# Interface mutations in a nanobody designed against ribonuclease HI

Target, ribonuclease HI from Leptospiraceae: MRKFTIFCDGASKGNPGPSSIGVAIFEDEEEIHSISERIEDGTNNTAEWAALEAGLIWCLENKASEVKAFLDSELVVKQVKGEYKVKSPHLIEAKRRVISLSSKLDSFKIAHVMREKNKRADKLANLAFSPTTE

Starting nanobody: EVQLVESGGGLVQAGGSLRLSCAASGFTDSNYTMDWYRQAPGKQRVVVASINSGGSTAYSNSVKGRFTISRDNAKNTVYLQMNSLKPEDTAVYYCAADRFSLRDLTEYEYWGQGTQVTVSS

Predicted starting complex, target first:
Amino acid sequence: MRKFTIFCDGASKGNPGPSSIGVAIFEDEEEIHSISERIEDGTNNTAEWAALEAGLIWCLENKASEVKAFLDSELVVKQVKGEYKVKSPHLIEAKRRVISLSSKLDSFKIAHVMREKNKRADKLANLAFSPTTE
Amino acid sequence: EVQLVESGGGLVQAGGSLRLSCAASGFTDSNYTMDWYRQAPGKQRVVVASINSGGSTAYSNSVKGRFTISRDNAKNTVYLQMNSLKPEDTAVYYCAADRFSLRDLTEYEYWGQGTQVTVSS
């Protein structure tokens, strides 16, 4: 059974606006997978939740037993831990999905990191954002 | 010491292709990500492609479907295959390598000197 450390970042150009996610996935000090995707328009907050969910899905599909997740959103971290309430209906659904995914792990931990420690995930999210000129 | 050396730039007609190479030396293993950035005249340097040590890739939308990043870990070399080139792709292309330590959550960043790509209409 595998142990992953993931770094997640969501980005949005507006509240709401075009949105993207970046996830860097580490095993044994090596980034073995990355996610860089545009997602549905939303807020920075919805994008942060979506990045965490995408990372958990990948980890479970890859036989994860333990996951430690880092985000630079203190709000989302505290909402996942149940220290802050989630009031928006779509974020309540996102939280339900994240809790369901994390419950399948032997161990799930989440922590806040400073933005400058989350640069790789930010780069991945911003790569997905780059405008396409037709 | 870590050194990155780009090659393969030049002048090419619109619609044409080029393959850039970035040779890395001074790394003790292949545990680093490699990125291609570009800087057009008067513009900011922007990342266009990224590949991790395991081969996972990510692309900016401006190059997706036209550019392909790949790496040969045995040679410590990363490539950027650039197809269907447009005048807008004219820029200095830089390779960069990033090593991230989970121990202290610190990113170590290394840059090449750049190679010019010019796409004529």
């Amino acid at each position: 059974m595998r142990k992953f450390t993931i770094f997640c970042d969501g980005a949005s150009k507006g509240n709401p606006g075009p949105s993207s996610i970046g996830v860097a996935i580490f095993e044994d000090e090596e980034e073995i997978h990355s996610i860089s995707e545009r997602i549905e328009d939303g807020t920075n907050n919805t994008a942060e939740w979506a990045a965490l969910e995408a990372g958990l899905i990948w980890c479970l599909e890859n036989k994860a037993s333990e996951v430690k997740a880092f985000l630079d959103s203190e709000l989302v971290v505290k909402q996942v831990k149940g220290e802050y309430k989630v009031k928006s209906p779509h974020l309540i659904e996102a939280k339900r999905r994240v809790i369901s995914l994390s419950s399948k792990l032997d161990s799930f931990k989440i922590a806040h990191v400073m933005r400058e420690k989350n640069k790789r995930a930010d780069k991945l999210a911003n790569l997905a954002f780059s405008p396409t000129t037709e | 010491e870590v050194q990155l050396v780009e090659s393969g730039g030049g002048l090419v007609q619109a619609g044409g292709s080029l393959r850039l190479s970035c040779a890395a030396s001074g790394f003790t293993d292949s545990n680093y990500t490699m990125d291609w950035y570009r800087q057009a005249p008067g513009k900011q340097r922007v990342v266009v492609a990224s590949i991790n040590s395991g081969g996972s890739t990510a692309y900016s939308n401006s190059v997706k479907g036209r550019f392909t990043i790949s790496r040969d870990n045995a040679k410590n070399t990363v490539y950027l295959q650039m197809n269907s080139l447009k005048p807008e792709d004219t820029a200095v292309y830089y390779c960069a390598a990033d090593r991230f330590s989970l121990r202290d959550l610190t990113e170590y960043e290394y840059w090449g000197q750049g190679t010019q790509v010019t796409v004529s209409s």

The site comprised an acidic stretch of the target (E29, E30, E31), a hydrophobic patch (F7, F26) and a basic helical face (K117, R120, K123) beside L127. Numbering is sequential along each chain and follows no antibody scheme. All structures and binding changes were computed, not measured.

## Trial 1: N31H, T33V, L105V

Binder N31 hydrogen-bonded to the target's E29 backbone and touched E30; T33 met target R120, and L105 target F7 and K117. The variant's predicted affinity sank below that of the starting design. H31 lost the hydrogen bond and V105 its packing against K117, which perhaps outweighed a new contact between V33 and target E31.

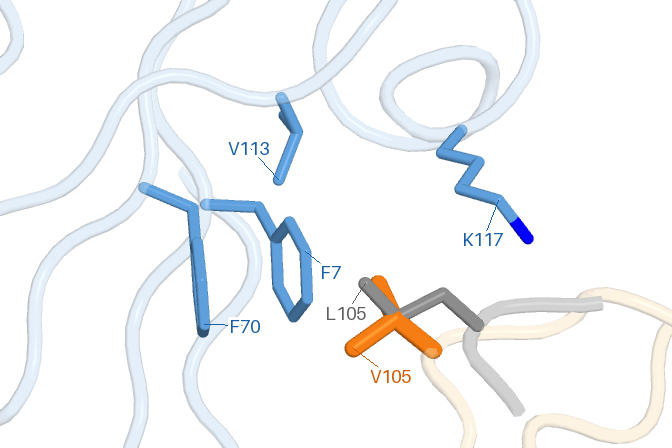
L105V near target F7 and K117, with the old side chain gray, the new one orange and target residues blue. The close-ups each come from a single predicted structure, whose polar contacts are dashed; the text counts only contacts that most of the models share.

## Trial 2: N52F, D104Q

Binder N52 hydrogen-bonded to the side chain and backbone of target E31, while the D104 backbone bonded to target K117. The computed outcome was a large loss of binding. No reliable pose emerged. Phenylalanine cannot reproduce asparagine's hydrogen bonds, a plausible cause, although D104Q may have contributed.

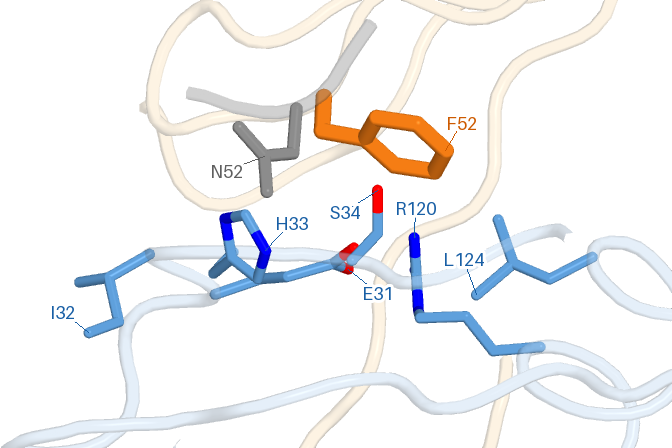
N52F near target E31, H33 and R120.

## Trial 3: S50F, N52R, D104E

Binder S50 hydrogen-bonded to target R120, while N52 and D104 held target E31 and K117. The predicted effect was much weaker binding. The complex could not be modelled with confidence. Two bulky side chains may have crowded the site, one bringing positive charge near R120.

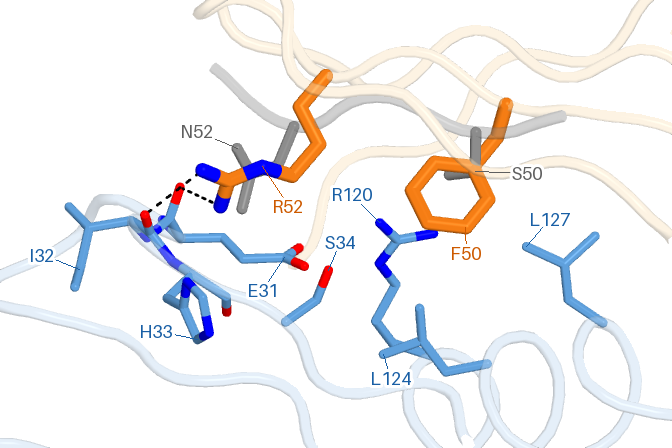
N52R and S50F near target E31, R120 and L124.

## Trial 4: Y59L, D104G

Binder Y59 grazed target L127, and D104 engaged target K117 through its backbone. Predicted affinity fell far below the running best. The pose was uncertain. Glycine could still form a backbone bond, but its flexibility may have unsettled CDR3; Y59L could also be responsible.

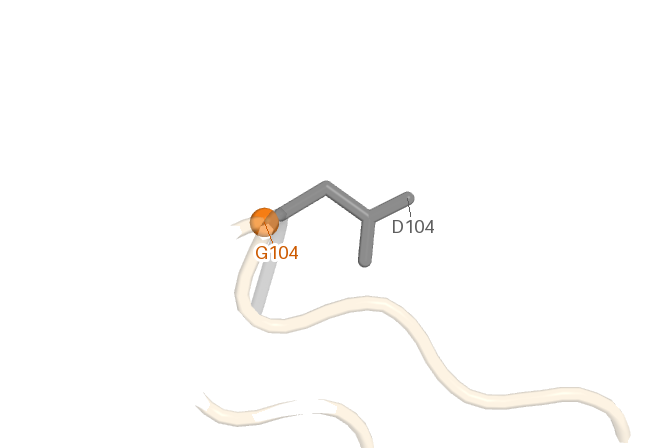
D104G, with no target residue close enough to be drawn.

## Trial 5: G54A, Y59I

Binder G54 lay at the margin of target E30 and E31, and Y59 at that of target L127. The computed outcome was a gain in binding, and both mutations were carried forward. A54 rested against target I32, whereas I59 remained peripheral. The added methyl group may have supplied useful nonpolar contact, although neither mutation was tried alone.

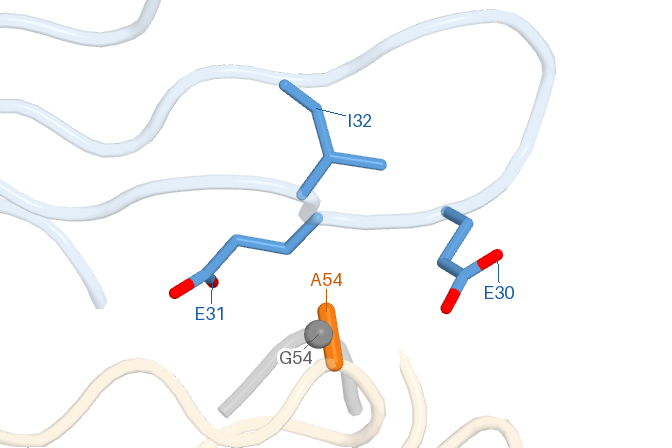
G54A near target E30, E31 and I32.

## Trial 6: T33A, T57A

Binder T33 lay against target R120, and T57 brushed target S34. Binding was predicted to weaken. A33 scarcely reached R120, A57 made no lasting contact, and binder E107 parted from target K119. These small losses may have added up.

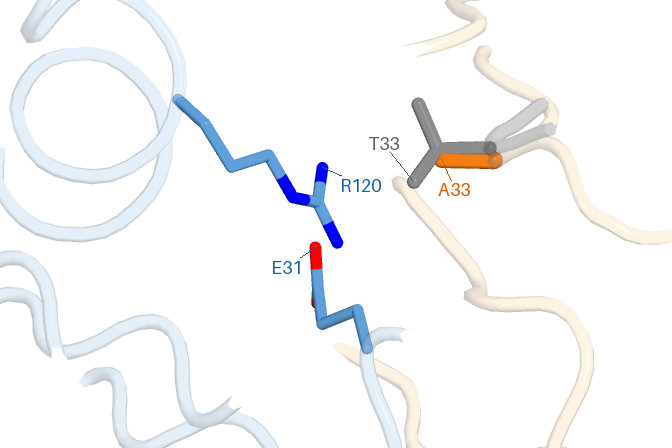
T33A near target E31 and R120.

## Trial 7: T33Y, F100D

Binder T33 contacted target R120, and F100 sat on target F7 and F26. Expected affinity dropped far below the running best. No dependable structure was obtained. Burying a carboxylate against aromatic rings was probably costly, and tyrosine may have been too large beside R120.

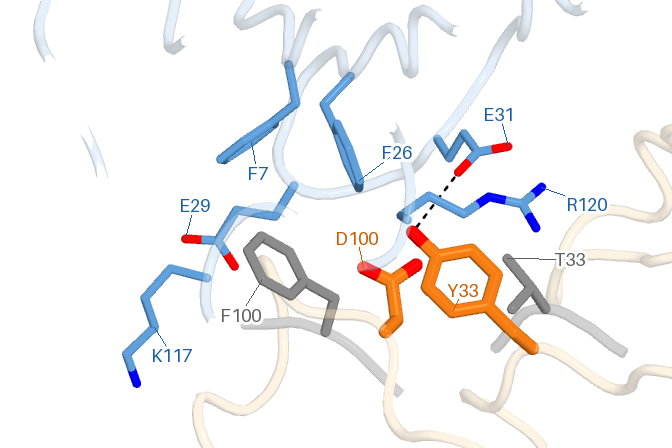
F100D and T33Y near target F7, F26 and R120.

## Trial 8: S101D, L102I

Binder S101 skimmed target E29, while L102 covered target T5, F7, F26 and E29 and bonded to E29 through its backbone. The modelled outcome was no real change in binding, and neither mutation was kept. D101 had no stable contact, and I102 lost F7 and the hydrogen bond. A new salt bridge from binder R103 to E29 may have compensated.

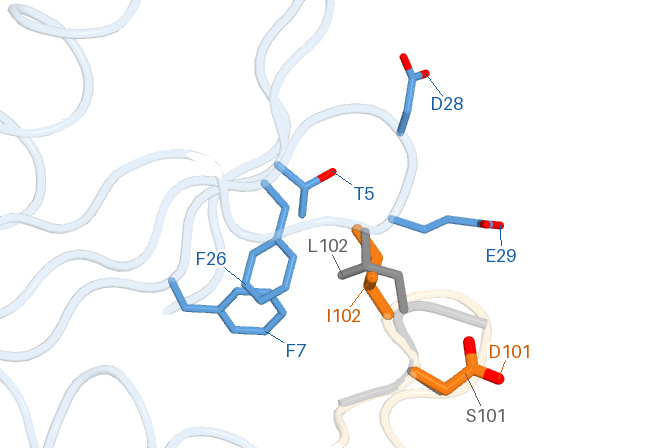
L102I and S101D near target T5, F7, F26 and E29.

## Trial 9: T33A, F100I

Binder T33 touched target R120, and F100 target F7 and F26. Predicted binding became neither stronger nor weaker, so the running best stood. A33 largely withdrew from R120, but I100 retained both aromatic partners, suggesting that this position did not require a ring.

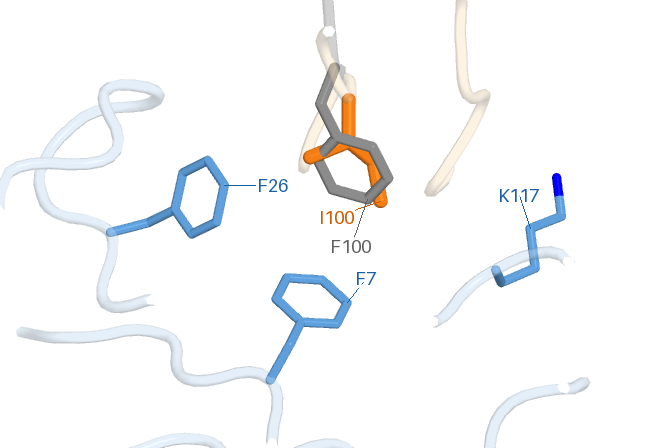
F100I near target F7, F26 and K117.

## Trial 10: D35R, L102V

Binder D35 formed salt bridges with target R120 and K123, and L102 occupied the hydrophobic patch. Computed affinity sank far below the running best. The nanobody could not be placed reliably. Charge reversal probably turned attraction into repulsion, and the shorter valine may also have lost packing.

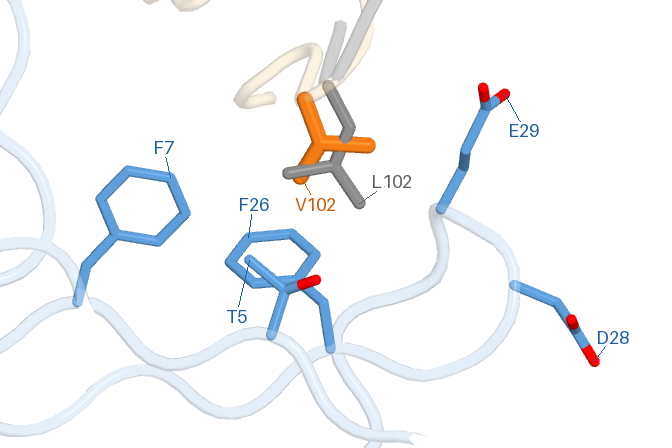
L102V near target T5, F7 and F26.

## Trial 11: A58L, F100T, E107Y

Binder A58 lightly touched target S36, L124 and L127; F100 met target F7 and F26, and E107 target K119. The predicted outcome was essentially unchanged binding, and the variant was not retained. L58 packed against S36 and L127, T100 kept both rings, and Y107 added target R120. Losses in CDR2 may have offset the additions: N52 and S56 each gave up a hydrogen bond, and A54 left target I32.

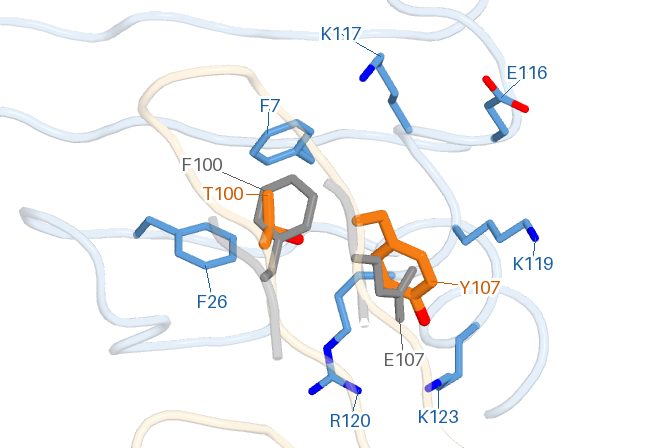
F100T and E107Y near target F7, F26, K119 and R120.

## Trial 12: S50K, S53L, L102I

Binder S50 and S53 hydrogen-bonded to target R120 and E30, respectively, and L102 lay on the hydrophobic patch. The expected effect was far weaker binding. No trustworthy pose resulted. Because L102I had been tolerated in trial 8, the serine replacements were the likelier cause, setting lysine beside R120 and a nonpolar group beside E30.

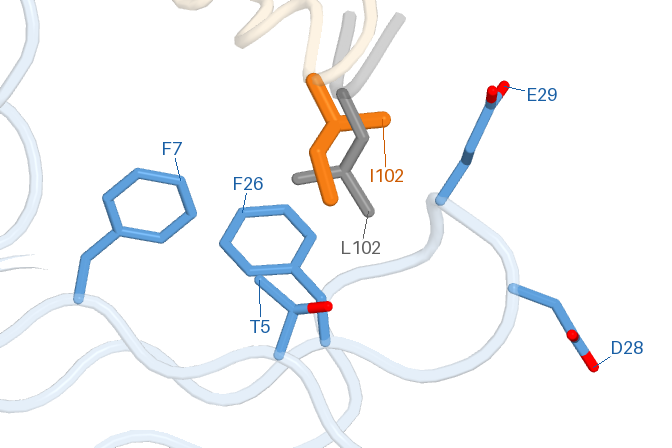
L102I near target T5, F7 and F26.

## Trial 13: N31E, S50N, S56D

Binder N31, S50 and S56 hydrogen-bonded to target E29, R120 and S34, respectively. Predicted affinity dropped far below the running best. The new contacts could not be established. The target's acidic stretch may have repelled the added carboxylates, and asparagine may have fitted poorly in place of the small S50.

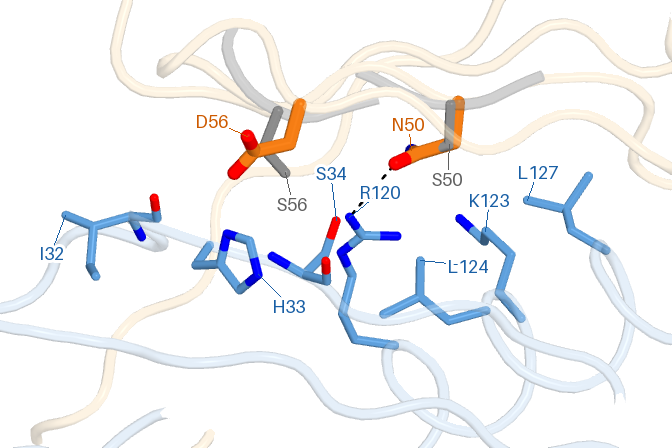
S56D and S50N near target H33, S34 and R120.

## Trial 14: I59W, F100S

Binder I59 just reached target L127, while F100 rested on target F7 and F26. The computed outcome was a large loss of binding. W59 stayed peripheral, S100 kept only F26, and binder N61 lost a backbone hydrogen bond with L127, although binder E107 gained a bond to target R120. Serine may have offered too little nonpolar surface, or tryptophan may have displaced the neighboring backbone.

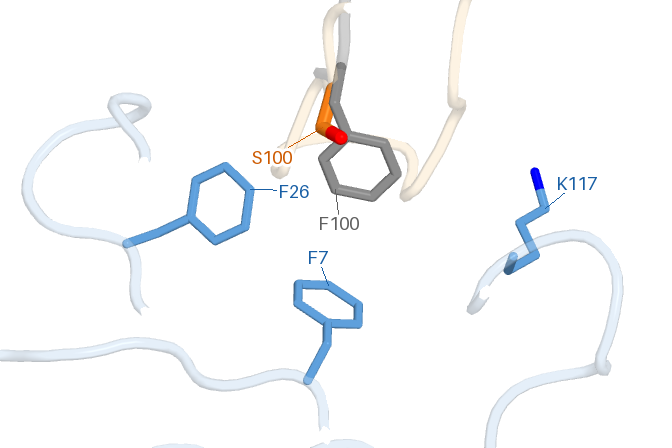
F100S near target F7, F26 and K117.

## Trial 15: F100T, S101R, E107Y

Binder F100 contacted target F7 and F26, S101 grazed target E29, and E107 lay against target K119. Binding was predicted to strengthen, and all three mutations were carried forward. T100 touched F26, R101 remained at the edge of E29, and Y107 kept K119. These contacts did not explain the gain. Arginine may have complemented the acidic stretch, but trial 11 did not isolate its effect, since that variant also carried A58L.

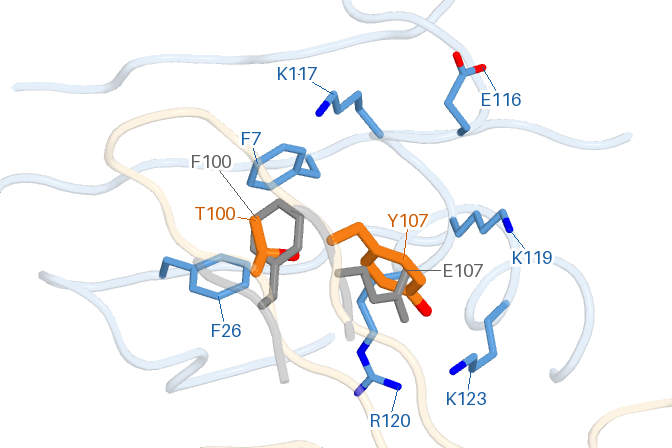
F100T and E107Y near target F7, F26 and K119.

## Trial 16: T33A, S56T

Binder T33 lay against target R120, and S56 hydrogen-bonded to target S34. Predicted affinity rose above the running best, and both mutations were kept. A33 only brushed R120, while T56 exchanged the hydrogen bond for packing against S34. Threonine's methyl group may have helped, given that T33A had earlier accompanied a loss and a level result, but the backgrounds differed.

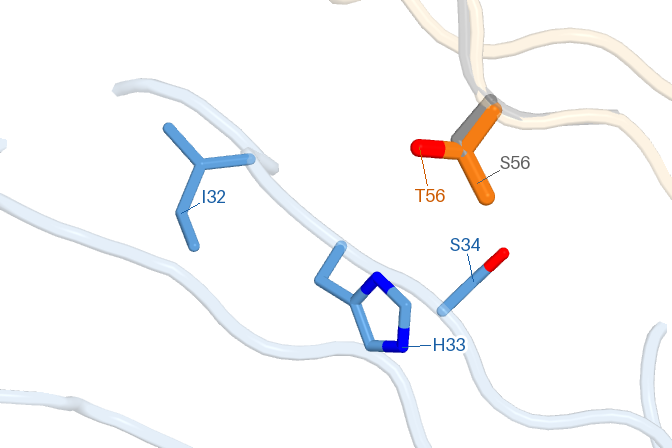
S56T near target I32, H33 and S34.

## The best design and what the target favors

Best design overall: EVQLVESGGGLVQAGGSLRLSCAASGFTDSNYAMDWYRQAPGKQRVVVASINSAGTTAISNSVKGRFTISRDNAKNTVYLQMNSLKPEDTAVYYCAADRTRLRDLTYYEYWGQGTQVTVSS

It carried T33A, G54A, S56T, Y59I, F100T, S101R and E107Y. Its interface was modelled with confidence, and its predicted binding was far stronger than at the start.

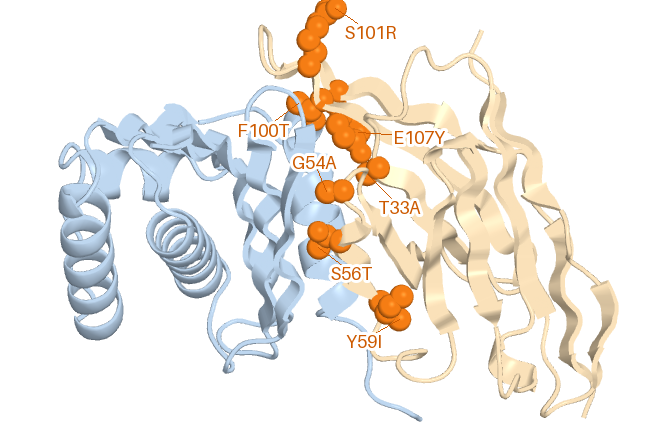
The final complex, with the target pale blue, the binder pale orange and side chains that differ from the start as orange spheres.

The predictions favored acidic binder residues opposite the target's basic face: D35 paired with R120 and K123, D98 with K123, and E109 with K119. They also favored compact hydrogen-bonding residues, with binder N31, S53 and N52 engaging target E29, E30 and E31, and S50 engaging target R120.

Nonpolar contact completed the interface. Binder L102 and L105 covered the patch around target F7, where position 100 accommodated phenylalanine, isoleucine or threonine. Small methyl-bearing residues at binder positions 54 and 56 met target I32 and S34, while binder Y37, V47 and Y107 lay along the helical face.

The predictions argued against reversing the charge of binder D35, enlarging S50 or N52, placing aspartate or serine at position 100, adding acids at positions 31 and 56, and replacing D104. Each of these changes came with other mutations, so its individual cost remains an inference.